# Tuning a nanobody against a thiosulfate sulfurtransferase

The target is a thiosulfate sulfurtransferase from Clostridia, or possibly one domain of it. The site is formed by helices and neighboring loops, and it includes aliphatic, aromatic and polar side chains.

Target sequence: MVADVNDVRAAIGKEDAAIVDSRMPERFKGLVEPIDFKKGHIPSAVNFSWKENLKENGELKDIEEIKERFSPLKGKKDIIIYCGSGIDATFNFFTLDELGIKARVYIGSFSDWITYEDNEVIVEVC

The binder is a nanobody (VHH) of 123 residues, with three variable loops called CDR1, CDR2 and CDR3.

Starting sequence: QVQLQESGGGLVQPGGSLRLSCAASGDFLLISKMGWYRQAPGHQRELVAVKTFLGLTTYTESVKGRFTISRDNARKMVYLQMNSLKPEDTAVYYCNAKVYGISPGSMDEYYYWGQGTQVTVSS

Modelled complex:
């Protein structure tokens, strides 16, 4: 259920792997960073914010809509989920597990990733 | 620590109805499953009904069509509507929750149980 920083490094650039950023799009893009000392996201990461599974009133969207949203992750041999705090990654993990999609959680997440000198971060070009 | 508090048990006549409630409180990230088990005297505890976070339900065969589980994720509540009660439904009903906790370097599964609420169906 758990991945470390080396597992994440090994997954970068692999077509049959996915690195899933569970944070809000603004943090993923590097537009807003209220917590960490670097902004952006892990190379090769795709953004699947847990809050986008919610309707505006805070209720869960229909399960079929949620399945469709996560359909690009089906068939991946290695799925590693991360966030900033660990909570959003946990929600995505439980969602994928219930959908029958195996994944692991990088618990140290972005905050740990940025403590390594050789680890790059990606920022969206404005 | 998660705490589960059941309510709604009691004595009813055959054919009657009861609604059980269970409230979860405490420190947790997500309750992945909430549900009900029951134990009659001299028997092992058995699954009655469970509902997952995404809304998938499972019922033991003997209660299908008579019992309905519902869940309010925002309020951390699970309910069991029991209709057409039979003497064989007499048992202590336990609320159960499966939760995940995160600690440095790990993610662990935890199972919590309520104290139980008695349901008695007798003429």
């Amino acid at each position: 259920m758990v991945a470390d920083v080396n597992d994440v490094r090994a997954a970068i650039g692999k077509e049959d792997a996915a690195i899933v950023d569970s944070r809000m799009p603004e943090r993923f893009k590097g537009l807003v960073e209220p917590i960490d000392f670097k902004k952006g996201h892990i190379p090769s990461a795709v953004n699947f914010s847990w809050k986008e599974n919610l309707k505006e009133n805070g209720e869960l969207k229909d399960i079929e809509e949620i399945k469709e949203r996560f359909s690009p992750l089906k068939g991946k041999k290695d799925i590693i989920i991360y966030c900033g705090s660990g909570i959003d990654a946990t929600f995505n993990f439980f969602t994928l597990d219930e959908l029958g999609i195996k994944a692991r959680v990088y618990i140290g997440s972005f905050s740990d990733w940025i403590t390594y000198e050789d680890n790059e971060v990606i920022v969206e070009v404005c | 620590q998660v705490q589960l508090q059941e309510s709604g048990g009691g004595l009813v006549q055959p054919g009657g109805s009861l609604r059980l409630s269970c409230a979860a409180s405490g420190d947790f990230l997500l309750i992945s499953k909430m549900g009900w088990y029951r134990q009659a005297p001299g028997h092992q505890r058995e699954l009655v009904a469970v509902k997952t976070f995404l809304g998938l339900t499972t019922y033991t065969e003997s209660v299908k069509g008579r019992f309905t589980i519902s869940r309010d994720n925002a309020r951390k509540m699970v309910y069991l509507q029991m209709n057409s009660l039979k003497p064989e439904d007499t048992a202590v009903y336990y609320c159960n929750a499966k939760v995940y906790g995160i600690s440095p370097g790990s993610m662990d599964e935890y199972y919590y149980w309520g104290q139980g609420t008695q349901v008695t169906v007798s003429s």

Numbering is sequential along each chain and follows no antibody scheme. All structures and changes in binding described here are computed predictions, not experimental observations. Each variant is built from and compared with the best design so far, called the parent sequence. The starting design cannot be placed reliably on the target, so its contacts are unknown.

## 1. Position 52

What does T to I at position 52, in the binder's CDR2, do to binding?

Prediction: The mutation is expected to hurt. Isoleucine keeps threonine's branched shape but replaces its hydroxyl with a larger, nonpolar group. The hydroxyl may matter, although neither design has a reliable placement to show why. The parent sequence keeps T52.

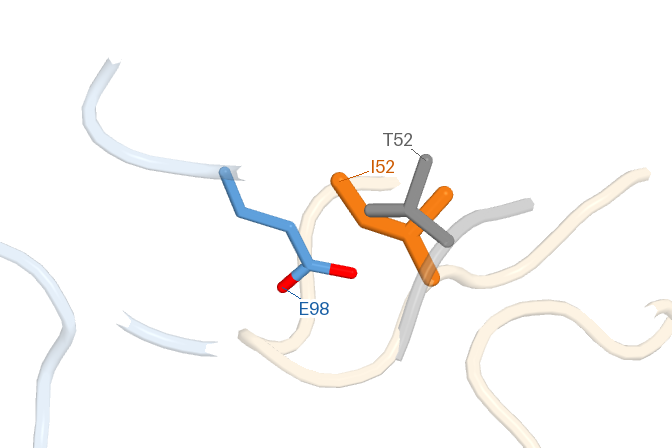
T to I at position 52 is shown with target E98, with the old side chain in gray, the new one in orange and the target in blue. Dashes in these pictures mark polar contacts in a single prediction; the text goes by what most predictions agree on, which may be fewer bonds.

## 2. Positions 29, 54 and 55

How does the binder fare with L to F at position 29 in CDR1, plus L to S at position 54 and G to T at position 55 in CDR2?

Prediction: This variant is inferior by the score and is set aside. It adds an aromatic ring, makes a hydrophobic side chain small and polar, and removes a flexible glycine. With no dependable contacts, the loss cannot be traced to any one of these changes.

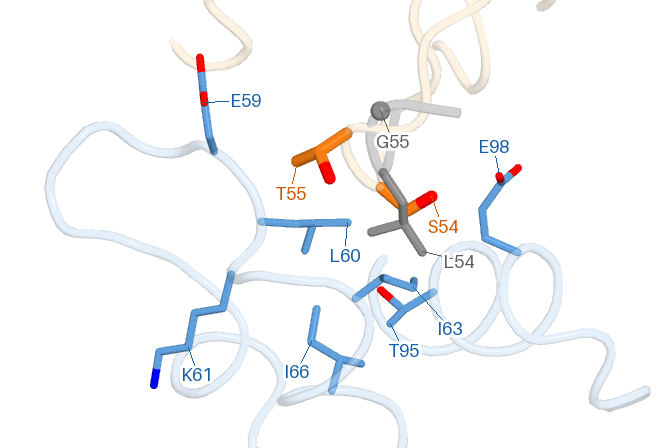
L to S at position 54 and G to T at position 55 appear with target residues including L60, I63, T95 and E98.

## 3. Position 54

What if the only mutation is L to N at position 54?

Prediction: It is predicted to impair binding, so leucine stays. Asparagine is close to leucine in size but polar, which suggests that hydrophobic character is useful here. That inference rests on chemistry alone, since the binder's placement is uncertain.

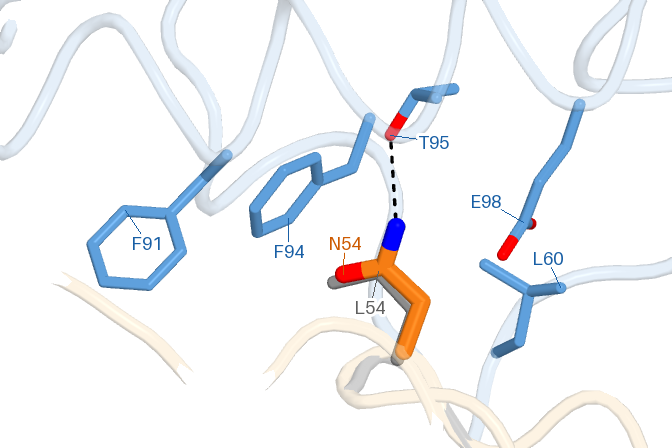
L to N at position 54 is drawn with target L60, F91, F94, T95 and E98, with the old binder laid onto the new pose.

## 4. Positions 54, 56 and 100

What comes of combining L to Y at position 54 and L to I at position 56, both in CDR2, with Y to A at position 100 in CDR3?

Prediction: The combination is expected to hurt and is not kept. CDR2 gains an aromatic ring while CDR3 loses one, but there is no trustworthy interface to show which change matters.

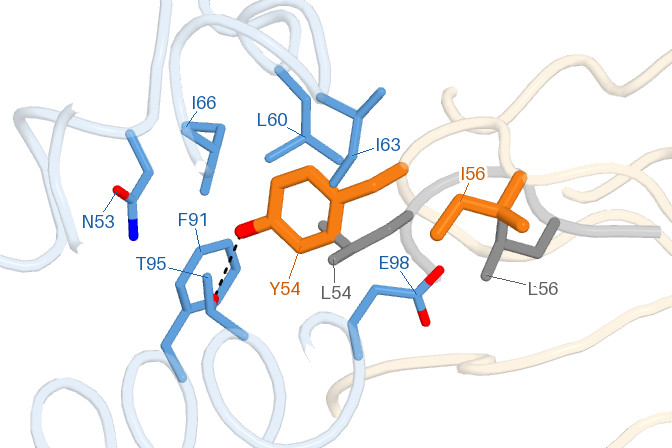
L to Y at position 54 and L to I at position 56 are shown with target residues including L60, I63, F91 and E98.

## 5. Position 56

Does L to M at position 56 make a difference?

Prediction: The variant is about level by the score, and the parent sequence stays as it is. Methionine is more flexible than leucine but similarly sized and also hydrophobic, which may be why it is tolerated. Its contacts remain unresolved.

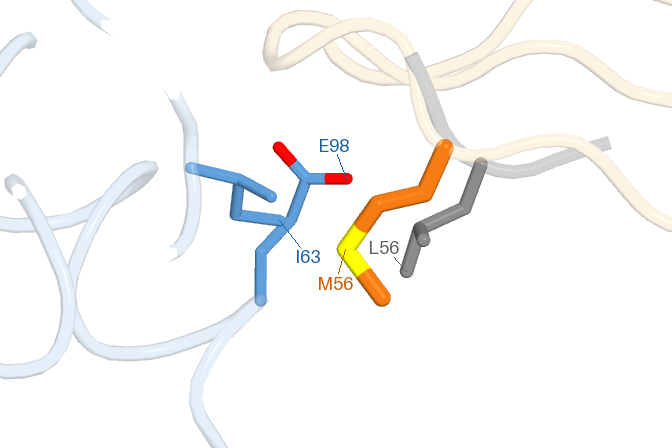
L to M at position 56 appears with target I63 and E98.

## 6. Positions 54, 55 and 100

What happens with L to R at position 54, G to D at position 55 and Y to F at position 100?

Prediction: Together they are predicted to impair binding, and none is carried forward. Two charges enter CDR2, and the ring at position 100 loses its hydroxyl. The modelled complex is too uncertain to separate these effects.

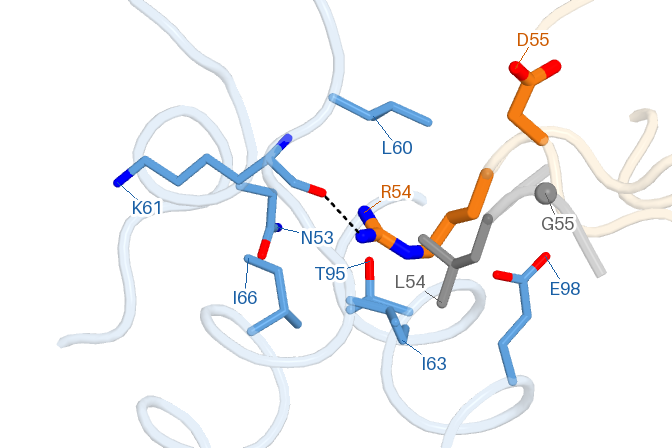
L to R at position 54 and G to D at position 55 are drawn with target residues including L60, K61, I63 and E98.

## 7. Position 100

How does Y to D at position 100 compare with the parent sequence?

Prediction: It is inferior by the score, so tyrosine remains. A large aromatic side chain gives way to a short, negatively charged one. Either the lost surface or the added charge could be responsible, and there are no firm contacts to decide between them.

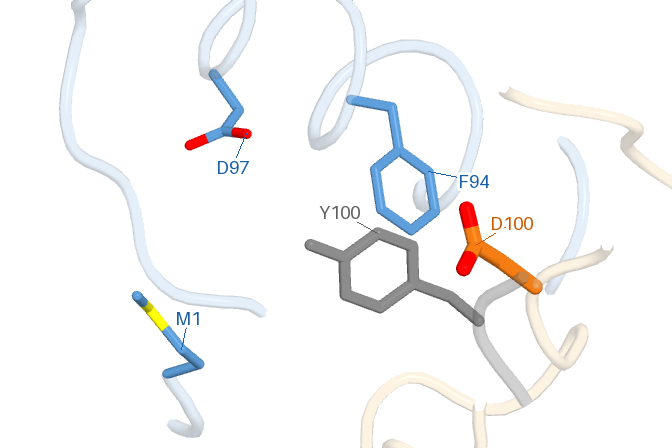
Y to D at position 100 is shown with target M1, F94 and D97.

## 8. Position 54

What is the effect of L to K at position 54?

Prediction: Lysine is expected to hurt and is not adopted. It has a long hydrocarbon stem but ends in a positive charge. The placement is still unsettled, yet this result and the one for asparagine both suggest a preference for a nonpolar side chain.

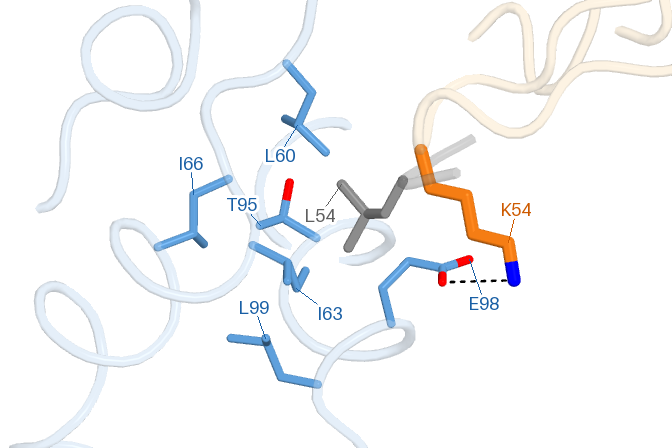
L to K at position 54 appears with target L60, I63, I66, T95, E98 and L99.

## 9. Position 32

What follows from S to T at position 32, in CDR1?

Prediction: The mutation is predicted to improve binding. The binder now takes a credible position on the target, with its T32 resting against target F94. Threonine keeps serine's hydroxyl and adds a methyl group, which may fit against the aromatic ring or steady the loop. This variant becomes the parent sequence.

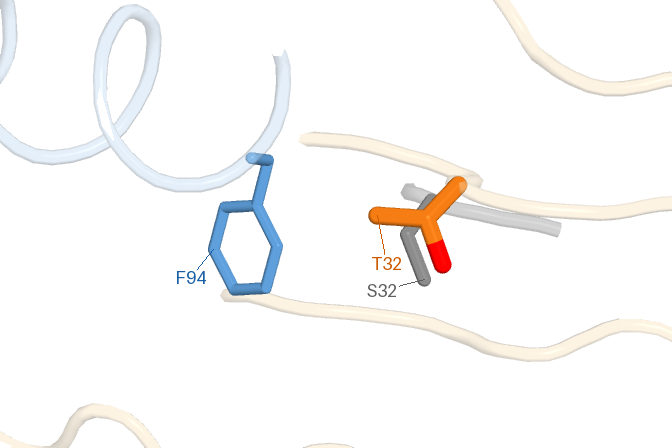
S to T at position 32 is shown with target F94.

## 10. Position 54

With T32 in the binder, what does L to A at position 54 do?

Prediction: The variant is inferior by the score and is dropped. In the parent sequence, L54 nestles among target L60, I63, T95 and E98. With alanine, the binder no longer has a reliable placement. A lone methyl group is probably too small to fill this largely hydrophobic patch.

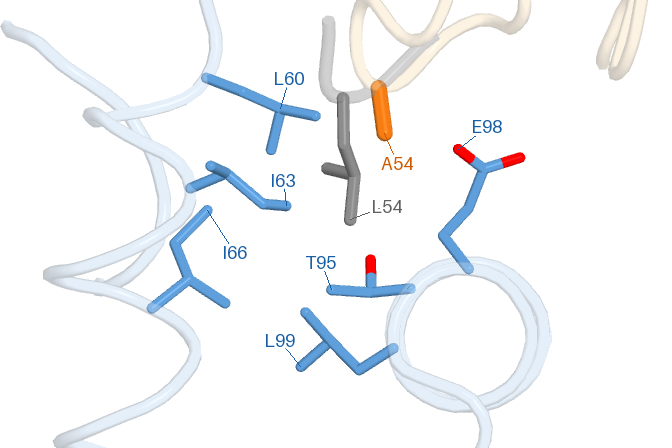
L to A at position 54 is drawn with target L60, I63, I66, T95, E98 and L99.

## 11. Position 56

How does the design respond to L to R at position 56?

Prediction: Arginine is predicted to impair binding, so the parent sequence is unchanged. Binder L56 lies against target I63 and E98, whereas the variant cannot be positioned with confidence. A nearby glutamate does not guarantee a useful salt bridge, and hydrophobic contact with target I63 may be worth more.

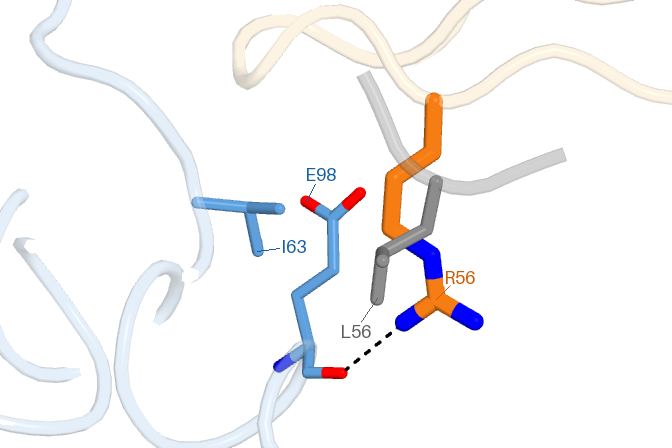
L to R at position 56 appears with target I63 and E98.

## 12. Position 52

What about T to E at position 52?

Prediction: This mutation is expected to hurt. Binder T52 touches target E98 and forms a hydrogen bond with it, while the variant has no well-defined interface. Glutamate would plausibly repel E98. Like isoleucine in variant 1, it also lacks a hydroxyl to donate that bond, which could explain both results. Threonine is retained.

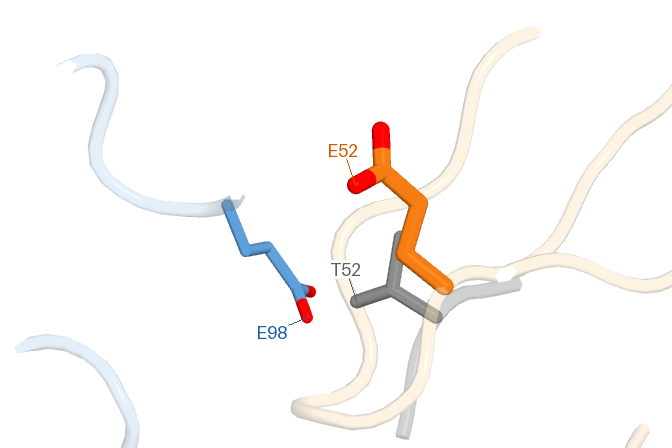
T to E at position 52 is shown with target E98.

## 13. Positions 32, 56 and 100

Where do T to S at position 32, L to T at position 56 and Y to F at position 100 leave the design?

Prediction: They leave it inferior by the score, and all are discarded. In the parent sequence, T32 meets target F94, and L56 meets target I63 and E98. Binder Y100 lies against target T90 and F94 and forms a hydrogen bond with T90. Each mutation trims one of these side chains, and the placement becomes uncertain. Undoing the gain from variant 9 probably contributes, but the individual costs are unknown.

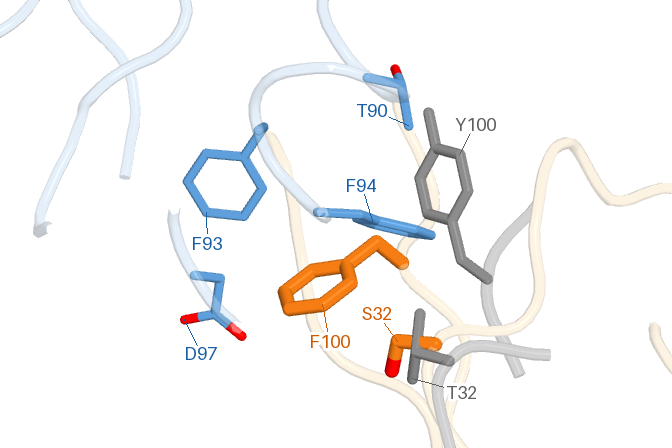
Y to F at position 100 and T to S at position 32 are drawn with target T90, F93, F94 and D97.

## 14. Positions 53, 54 and 56

What results from F to Y at position 53, L to I at position 54 and L to F at position 56, all in CDR2?

Prediction: The variant is far superior by the score and becomes the parent sequence. Binder F53 contacts target F94, whereas the new Y53 lies against target L60. Binder I54 keeps leucine's contacts with target T95 and E98, gives up L60 and I63, and reaches L99. Binder F56 retains target I63 and E98 and also reaches L99. In addition, positions 53 and 54 each gain a backbone hydrogen bond with target E98.

The loop appears to settle differently, covering hydrophobic residues while giving the glutamate more polar partners. Because the mutations arrive together, the credit belongs to the set.

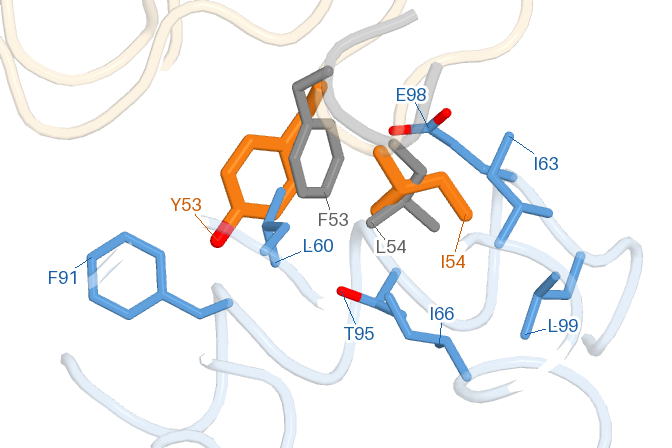
L to I at position 54 and F to Y at position 53 appear with target residues including L60, T95, E98 and L99.

## 15. Positions 30, 56 and 109

How do L to Q at position 30 in CDR1, F to Y at position 56 in CDR2 and E to R at position 109 in CDR3 affect the binder?

Prediction: They are predicted to impair binding greatly, and the parent sequence stands. Binder Q30 still meets target F91 and F94, but it brings a polar amide to rings that probably suit leucine better. Binder Y56 holds on to target I63 and E98 and loses L99. Binder E109 touches target F94, while R109 finds no consistent partner.

Other CDR3 contacts shift too. Binder I102 gains target T90 and I107, but binder Y100 loses T90, and binder M107 loses T90 and F94. This rearrangement may add to the cost, though no single mutation can be blamed.

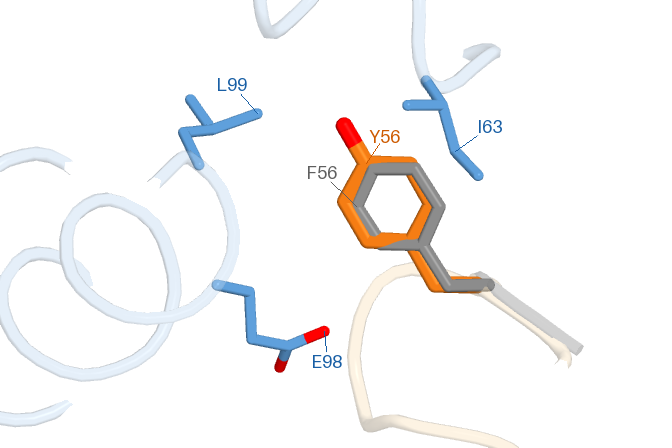
F to Y at position 56 is shown with target I63, E98 and L99.

## 16. Position 102

What does I to F at position 102, in CDR3, bring?

Prediction: The mutation is expected to help and is carried forward. Binder I102 makes no lasting contact in the parent sequence, whereas F102 rests against target I87. Binder L29 also gains a contact with target F91. The longer aromatic side chain may reach hydrophobic surface that isoleucine misses.

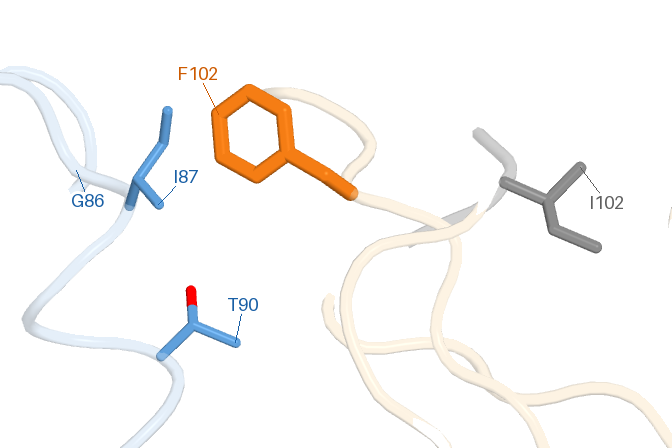
I to F at position 102 is drawn with target G86, I87 and T90, with the old binder laid onto the new pose.

## The resulting design

Variant 16 is the best overall and is far superior to the starting design by the score. It carries S to T at position 32, F to Y at position 53, L to I at position 54, L to F at position 56 and I to F at position 102. Confidence in its predicted interface is moderate.

Final sequence: QVQLQESGGGLVQPGGSLRLSCAASGDFLLITKMGWYRQAPGHQRELVAVKTYIGFTTYTESVKGRFTISRDNARKMVYLQMNSLKPEDTAVYYCNAKVYGFSPGSMDEYYYWGQGTQVTVSS

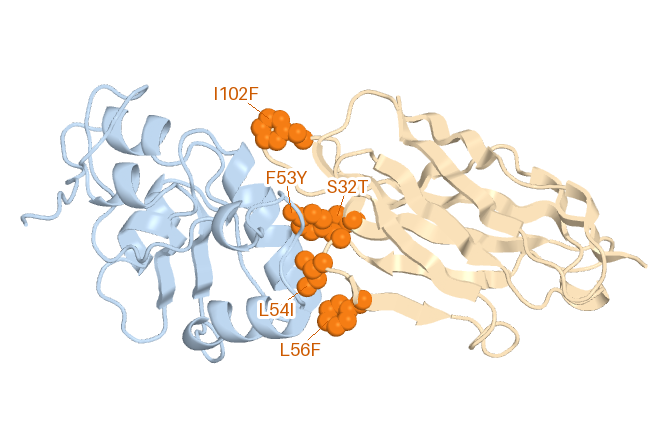
The whole final complex is shown with the target in pale blue, the binder in pale orange and the side chains that differ from the start as orange spheres.

## What this target wants from a binder

The predictions favor broad hydrophobic coverage around target F94, which is contacted by binder L30, T32, Y100, M107 and E109. Threonine is preferred to serine at position 32, and tyrosine to aspartate at position 100. Coverage extends through binder L29 to target I87, T90 and F91, and through binder M107 to target M1, T90, F93 and V105, although neither position is tested alone. At position 102, phenylalanine reaching target I87 is favored over isoleucine.

In CDR2, the predictions favor hydrogen bonds to target E98, from a small hydroxyl-bearing threonine at position 52 and through backbone contacts at positions 53 and 54. Around these bonds, the binder's aromatic Y53, branched aliphatic I54 and aromatic F56 together cover target L60, I63, T95 and L99.

The predictions argue against small, polar or charged residues at position 54, isoleucine or glutamate at position 52, and arginine at position 56. They also strongly disfavor combining Q30, Y56 and R109 in the binder.